# Design review: a helical minibinder against MESH1

The starting design was a 68-residue minibinder with three helices. Its target was MESH1, a guanosine-3',5'-bis(diphosphate) 3'-pyrophosphohydrolase from Didymodactylos carnosus, or possibly one domain of that protein.

Target sequence: MLDTAALLHDTVEDTDTTMEELEQVFGSRITCIVNELTDDKSLQKHERKQLQIQNAKSLSHDAILVRLADKIYNLRDLNRVTPAGWSEERVQEYFQWSSKIAKQIMGVNDKLDAIVKDLLSKRKCDI

Starting binder sequence: MEKFEELKKEFKKELKKSPKYTPKQDQIFDILMAILLVEVEANGKSEEEVLKQLEKLHKLFKKLGFIN

The two are predicted to dock like this:
């Protein structure tokens, strides 16, 4: 059992294995959302961030809600505590990047829109 | 939602300490937390209901070997 877990540790770093386990527990709806929102880690960070902007309008209805909620969580965390080693400029860059994404996917849920708009406007991001 | 945020942060600390931790799993965790936030903020679920879902996720991650 422990040896099997060690072997699975090596294979589970394979994303496909993780997605199969997610589907078994949470079903295909949640797994599809996770697939839509998961970055291609083989790409450079700036490429991944740009793809989130480019692909924002192509997200399904459920993925749009989850993308907005993900931004809300991250922006709230940045307002609570500046991460170690981050400058204020880096925090502001994160808000600006998030604003570019939010502008494309707002209009789907009034409650989430209100929250993200408040967070972004308080940081003087165009929203 | 302060209790949810506390448990989320503790769960993420556990995840980051795991020898299996990857940036992909970190992102999957964040997406799963965002799904729970949609349940509260958009779908009217109580904090207690989403805390039960967070506990189920914690048990799943232990079963899968992502945390101890």
């Amino acid at each position: 059992m422990l040896d099997t877990a060690a072997l699975l540790h090596d294979t589970v770093e394979d994303t496909d294995t993780t997605m199969e386990e997610l589907e078994q527990v949470f079903g295909s709806r949640i797994t599809c959302i996770v697939n839509e929102l998961t970055d291609d880690k083989s790409l450079q960070k700036h490429e991944r961030k740009q793809l989130q902007i480019q692909n924002a309008k192509s997200l399904s209805h459920d993925a749009i809600l989850v993308r907005l909620a993900d931004k809300i969580y991250n922006l709230r965390d940045l307002n609570r505590v500046t991460p170690a080693g981050w400058s204020e400029e880096r925090v502001q860059e994160y808000f600006q990047w998030s604003s570019k994404i939010a502008k494309q996917i707002m209009g789907v849920n009034d409650k989430l829109d209100a929250i993200v708009k408040d967070l972004l406007s308080k940081r003087k991001c165009d929203i | 939602m302060e209790k949810f945020e506390e448990l989320k942060k503790e769960f993420k600390k556990e995840l980051k300490k795991s020898p299996k931790y990857t940036p992909k799993q970190d992102q999957i965790f964040d997406i799963l937390m965002a799904i729970l936030l949609v349940e509260v903020e958009a779908n009217g679920k109580s904090e207690e209901e989403v805390l039960k879902q967070l506990e189920k996720l914690h048990k799943l991650f232990k079963k899968l070997g992502f945390i101890n």

Every structure and every effect on binding described here was computed, and none was measured.

The binder's second helix supplied most of the interface. Its Ile28, Ile31, Leu32, Ile35 and Val38 lay along a nonpolar stretch of the target that included Met19, Leu22, Ile30, Val34, Leu37, Leu65 and Val66. Near the start of that helix, Gln27 hydrogen-bonded to the target's Asp39 and Lys41. On either side, helix 1 rested against the target's Tyr73, and helix 3 covered the target's Glu21, Val25 and Phe26.

Each candidate made one change to the binder and was compared with the template, meaning the best design up to that point.

## 1. L57S

Leu57, in the binder's third helix, packed against the target's Phe26. Replacing it with serine was predicted to be harmful. Ser57 hardly reached the ring, and a small polar side chain probably could not replace the nonpolar cover that leucine had provided. The starting design remained the template.

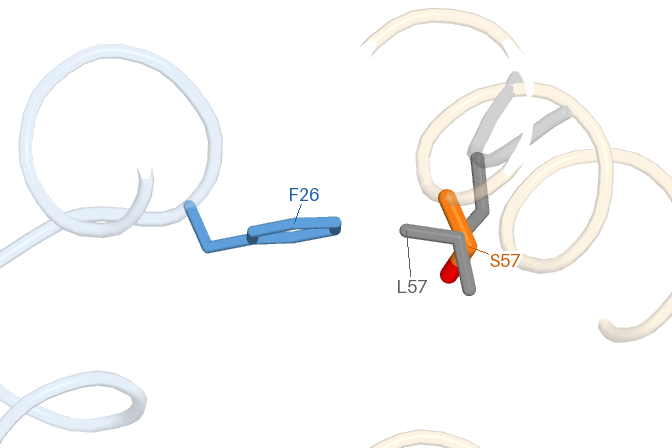
L57S beside the target's Phe26, with the old side chain in gray, the new one in orange and the target in blue. Throughout, dashed lines are the polar contacts of just the one model drawn; the description keeps to bonds found in a majority of the models.

## 2. K8Y

In helix 1 of the binder, Lys8 only grazed the target's Tyr73 and Asp77 before it was changed to tyrosine. The change was predicted to be helpful, and this candidate became the template.

Tyr8 packed on the target's Tyr73, while the binder's Phe4 lost its contact there. The binder's Lys9 also gained a salt bridge to the target's Asp77, and its Glu5 no longer sat close to that like charge. A broad ring likely suited Tyr73 better than a flexible lysine, though the improved charge pairing may have contributed.

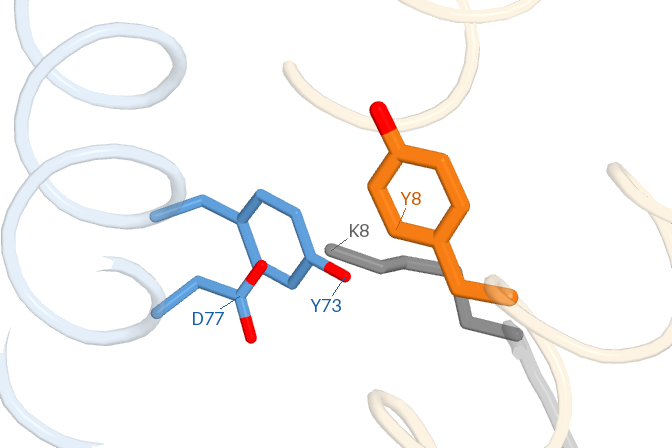
K8Y with the target's Tyr73 and Asp77.

## 3. K9N

The binder's Lys9 now paired with the target's Asp77, but also lay near the target's positively charged Arg80. Asparagine in its place was predicted to be very harmful. Asn9 hydrogen-bonded to the target's Tyr73 and gave up the salt bridge. That pairing was apparently worth more than the new bond and the relief from Arg80 together.

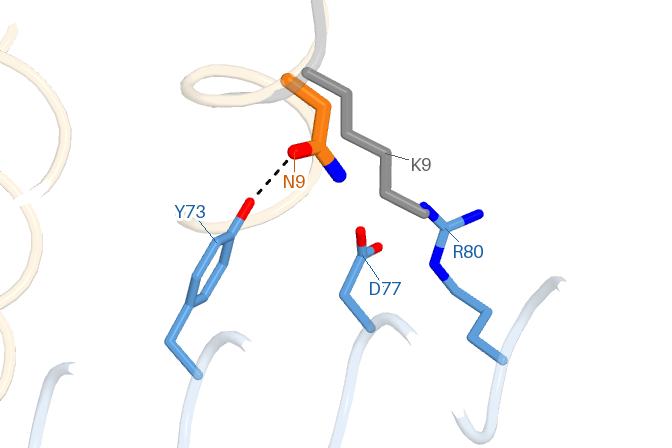
K9N with the target's Tyr73, Asp77 and Arg80.

## 4. L64K

This candidate put lysine at binder position 64 in helix 3, where leucine had packed against the target's Glu21. The prediction was that it would be harmful. Lys64 kept the packing and added a salt bridge to Glu21, so the contacts did not explain the result. An exposed ion pair may simply have offered little, since both charges are already well served by water.

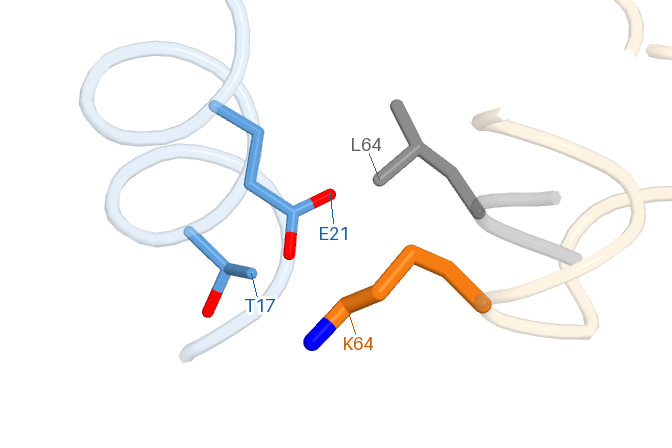
L64K with the target's Thr17 and Glu21.

## 5. Q27L

The binder's Gln27 packed against the target's Thr38, Asp39 and Lys41, hydrogen-bonding to Lys41 and to Asp39, including its backbone. A swap to leucine was predicted to be harmless, with no clear gain, so the template was kept.

The binder shifted, and Leu27 settled against the target's Leu37 and Thr38. The binder's Ile31 also reached the target's Ile33 and Val66. New nonpolar packing may have made up for the missing hydrogen bonds.

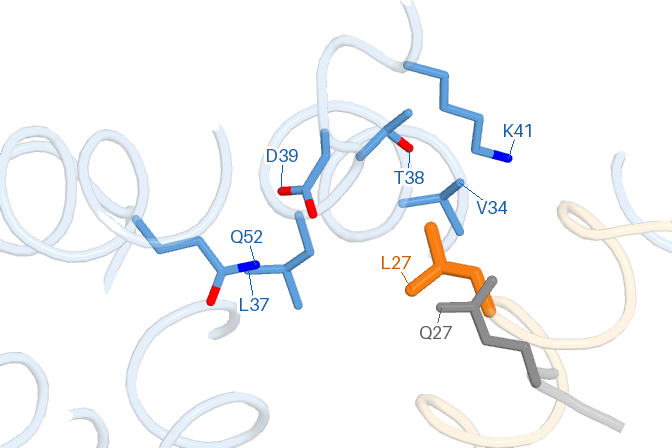
Q27L among the target's Val34, Leu37, Thr38, Asp39, Lys41 and Gln52.

## 6. K24Q

Early in helix 2, the binder's Lys24 lay against the target's Thr15 and Thr38. Changing it to glutamine was predicted to be neutral, and the change was not carried forward. Gln24 only brushed those threonines and the target's Lys41, which suggested that the lysine's packing had contributed little.

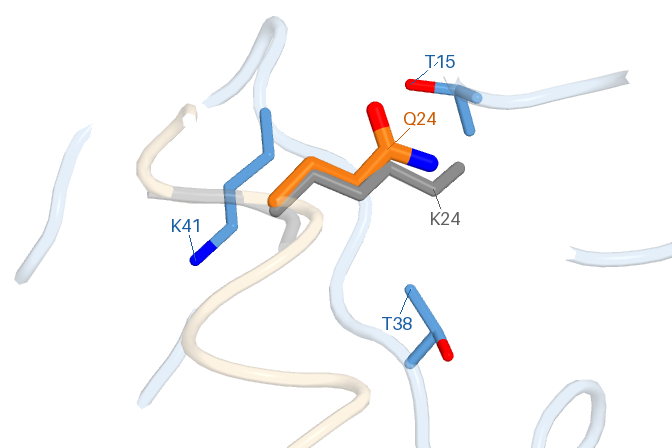
K24Q with the target's Thr15, Thr38 and Lys41.

## 7. Q27K

Lysine was next to replace the binder's Gln27, the hydrogen-bonding partner of the target's Asp39 and Lys41. This change was predicted to be harmful. The binder moved, and Lys27 bonded to the backbone of the target's Leu37 without forming a salt bridge to Asp39. The binder's Ile28 also came away from the target's Val34. Lysine seemed to lose glutamine's bonds without supplying the packing that leucine had offered.

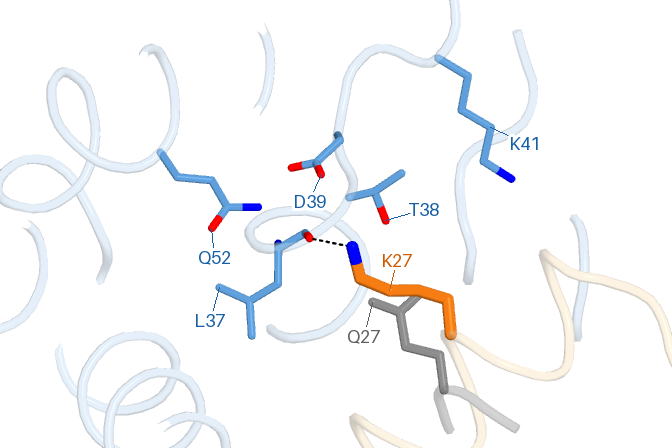
Q27K with the target's Leu37, Thr38, Asp39, Lys41 and Gln52.

## 8. K9P

Here proline replaced the binder's Lys9, which bridged to the target's Asp77 near Arg80. A very harmful effect was predicted. Pro9 made only glancing contact with the target's Tyr73 and Arg80, and the binder's Glu5 lost its hold on both. As with asparagine, the missing bridge to Asp77 was a likely cause. Proline, which has no backbone amide hydrogen, may also have disturbed helix 1.

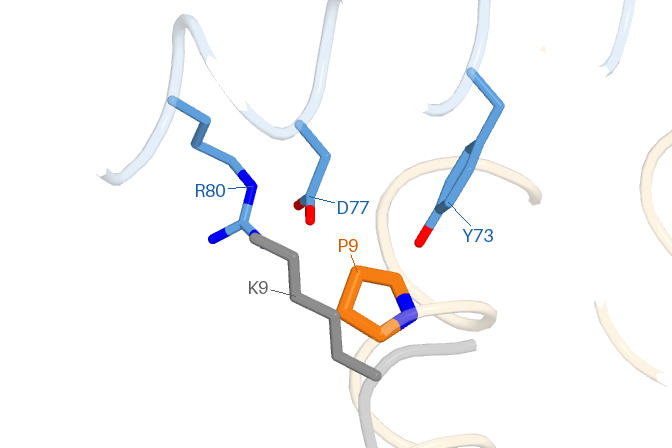
K9P with the target's Tyr73, Asp77 and Arg80.

## 9. Q27M

Methionine was tried in place of the binder's Gln27, which sat against the target's Thr38, Asp39 and Lys41. It was predicted to be harmful. Met27 still touched Asp39 and Lys41 but made no hydrogen bonds, and unlike leucine it did not pack on the target's Leu37. A nonpolar side chain left against charged residues was probably a poor match.

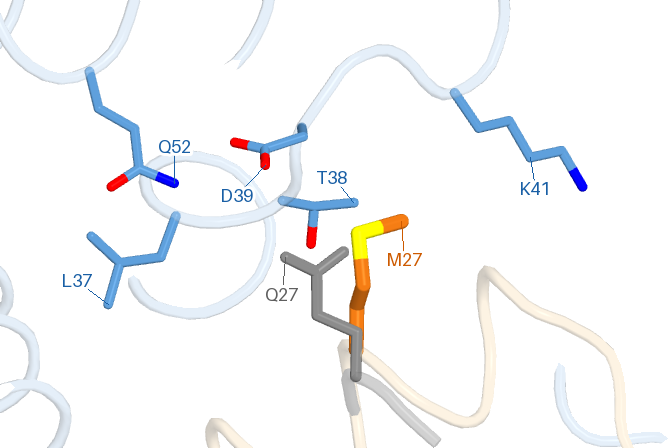
Q27M with the target's Leu37, Thr38, Asp39, Lys41 and Gln52.

## 10. I31M

Ile31, in the middle of the binder's second helix, packed on the target's Val34 and Leu37. Although methionine is also nonpolar, the exchange was predicted to be very harmful. Met31 kept Leu37 but left Val34 for the target's Asp70, and the binder's Ala34 lost contact with the target's Val66. The compact, branched shape of isoleucine likely fitted this spot in a way that a longer chain could not.

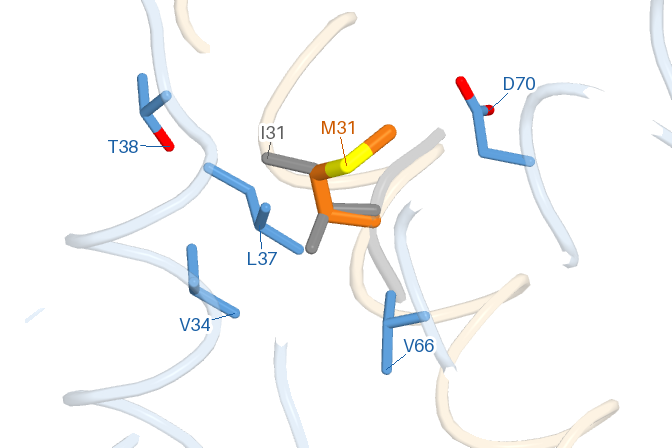
I31M among the target's Val34, Leu37, Thr38, Val66 and Asp70.

## 11. I35T

One helical turn along, the binder's Ile35 nestled among the target's Ile30, Ile33 and Val66. Threonine here was predicted to be very harmful. Thr35 touched the same residues, but presumably filled the space less well and put a hydroxyl in nonpolar surroundings. Helix 1 of the binder also lost its salt bridges to the target's Asp77 and Arg80.

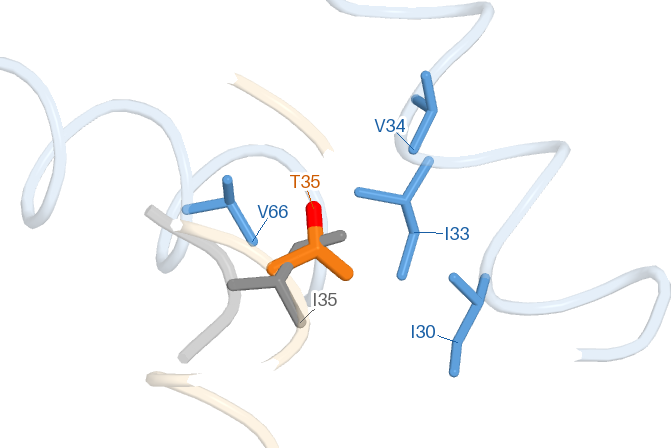
I35T among the target's Ile30, Ile33, Val34 and Val66.

## 12. D30K

The binder's Asp30, in helix 2, made only marginal contact with the target's Asp70. Reversing its charge with lysine was predicted to be very harmful. Lys30 formed no salt bridge and merely skimmed the target's Asp70 and Asn74, so the local contacts gave no clear reason. The effect may have been indirect, since the binder's Glu5 and Lys9 lost their bridges to the target's Arg80 and Asp77.

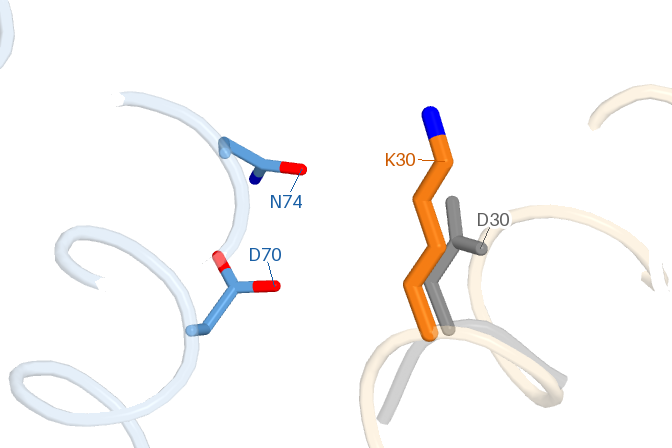
D30K with the target's Asp70 and Asn74.

## 13. Q27Y

This candidate exchanged the binder's Gln27, with its bonds to the target's Asp39 and Lys41, for tyrosine. The predicted effect was very harmful. Tyr27 hydrogen-bonded to the backbone of the target's Leu37 and kept none of the original contacts. Farther along the helix, the binder's Glu41 and Ala42 parted from the target's Arg76 and Leu112. The ring was probably too bulky to sit as glutamine or leucine had.

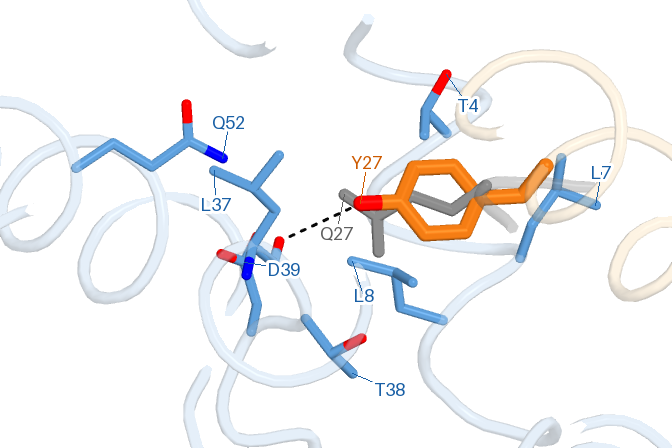
Q27Y with nearby target residues, including Leu37, Thr38, Asp39 and Gln52.

## 14. A34F

Ala34, in the binder's second helix, sat close against the target's Val66, Ala69 and Asp70. Enlarging it to phenylalanine was predicted to be harmful. Phe34 reached the target's Tyr73 but lost Val66, and the binder's salt bridges to the target's Asp77 and Arg76 disappeared. A small side chain likely let the helix lie closer at this point.

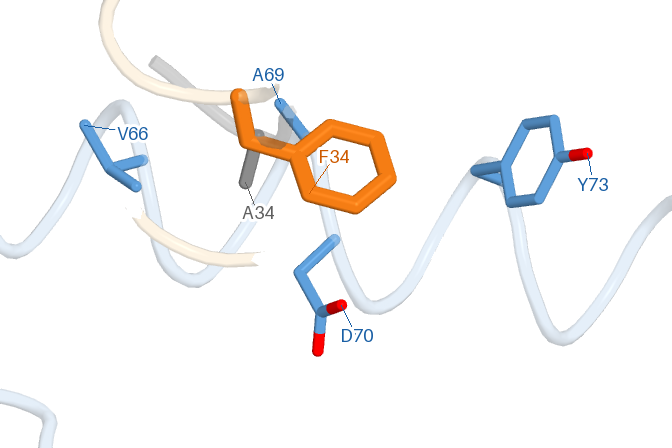
A34F with the target's Val66, Ala69, Asp70 and Tyr73.

## 15. L60I

In the template, Leu60 of the binder's third helix packed on the target's Leu22. Its isomer isoleucine was predicted to be harmless but no better, and was not adopted. Ile60 rested on the target's Val25 and Phe26 instead, while the binder's Ile28 picked up Leu22. One set of nonpolar contacts seemed to have been traded for another of similar value.

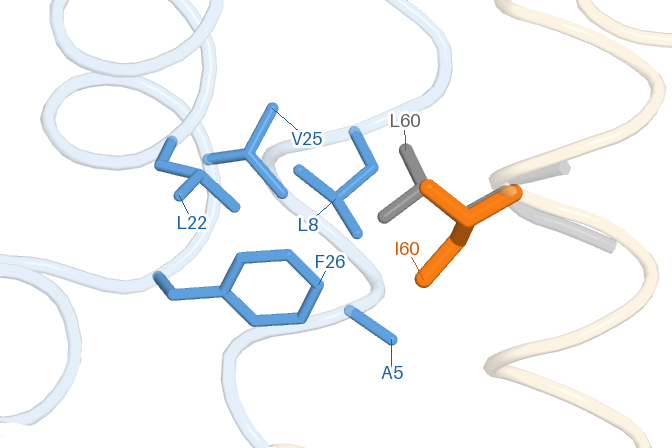
L60I with nearby target residues, including Leu22, Val25 and Phe26.

## 16. L36F

The binder's Leu36, in helix 2, had no consistent contact with the target. Phenylalanine at this position was predicted to be helpful, and the candidate became the template, carrying K8Y with it.

Phe36 packed against the target's Phe26, probably because the larger ring could span a gap that leucine had left. The binder's Glu41 switched its salt bridge from the target's Arg76 to Lys111, and its Glu39 paired with the target's Arg29. That last pair had also appeared in several candidates predicted to be worse, so the aromatic contact was the likelier source of the gain.

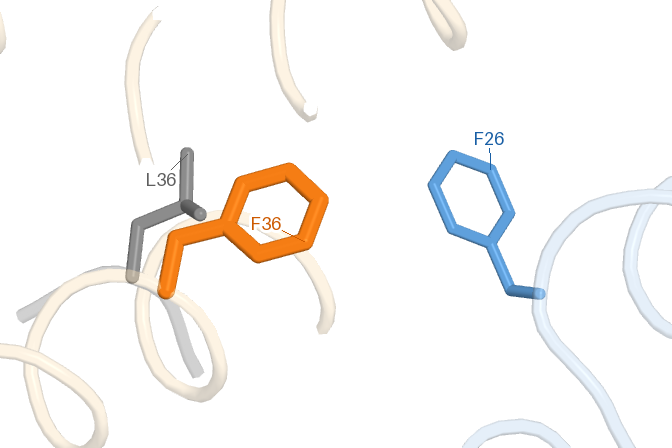
L36F beside the target's Phe26.

## 17. Q25E

Gln25, near the start of the binder's second helix, hydrogen-bonded to the target's Thr18. Converting it to glutamate was predicted to be neutral, so the template stood. Glu25 bonded to the target's Thr15 instead, and one threonine partner appeared to serve about as well as the other.

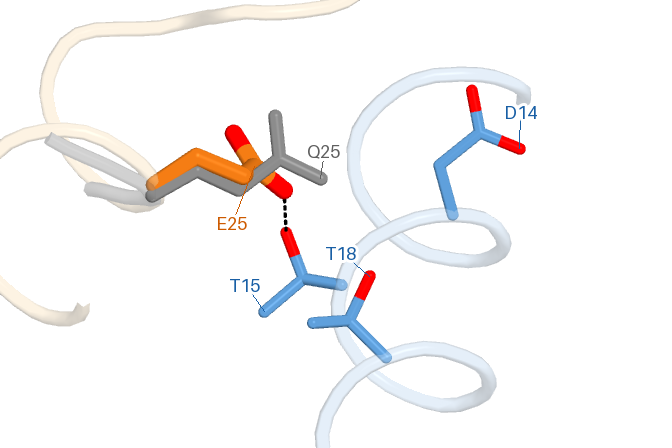
Q25E with the target's Asp14, Thr15 and Thr18.

## The final design

The best design was candidate 16, which differed from the start by K8Y/L36F. It was predicted to bind far better than the starting design, and its interface was modelled with confidence.

Final binder sequence: MEKFEELYKEFKKELKKSPKYTPKQDQIFDILMAIFLVEVEANGKSEEEVLKQLEKLHKLFKKLGFIN

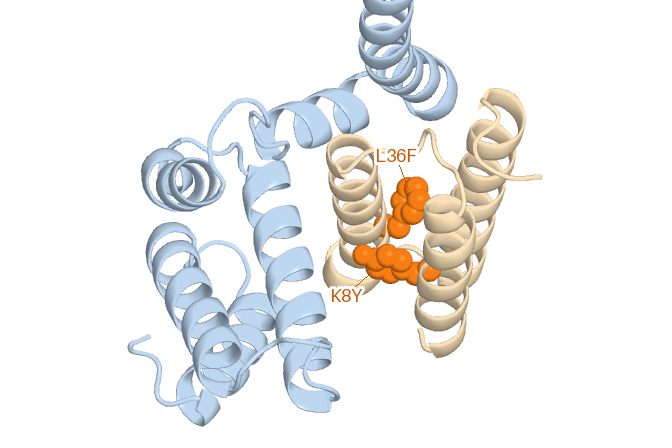
The whole final complex, with the target in pale blue, the binder in pale orange and the side chains that differ from the start as orange spheres.

## What this target wants from a binder

The predictions favored a helix laid closely along the target's nonpolar stretch around Ile30, Ile33, Val34, Leu37 and Val66. They preferred isoleucine at binder positions 31 and 35, where a longer chain at the first or a smaller, polar one at the second was costly. Position 34 did better with alanine than with a ring.

On either side of that core, they favored aromatic side chains against the target's own rings: binder Tyr8 on Tyr73, and binder Phe36 on Phe26. The binder's Leu57 was worth keeping against Phe26 as well, while position 60 accepted leucine or isoleucine.

Among the binder's polar positions, the predictions strongly favored Lys9, opposite the target's Asp77, and Asp30 over lysine, though for less clear reasons. Position 27 took hydrogen-bonding glutamine or compact leucine, and positions 24 and 25 tolerated the polar swaps tried. The changes to avoid were lysine, methionine or tyrosine at 27, asparagine or proline at 9, and lysine at 30 or 64, where a positive charge placed near a target acid made the prediction worse.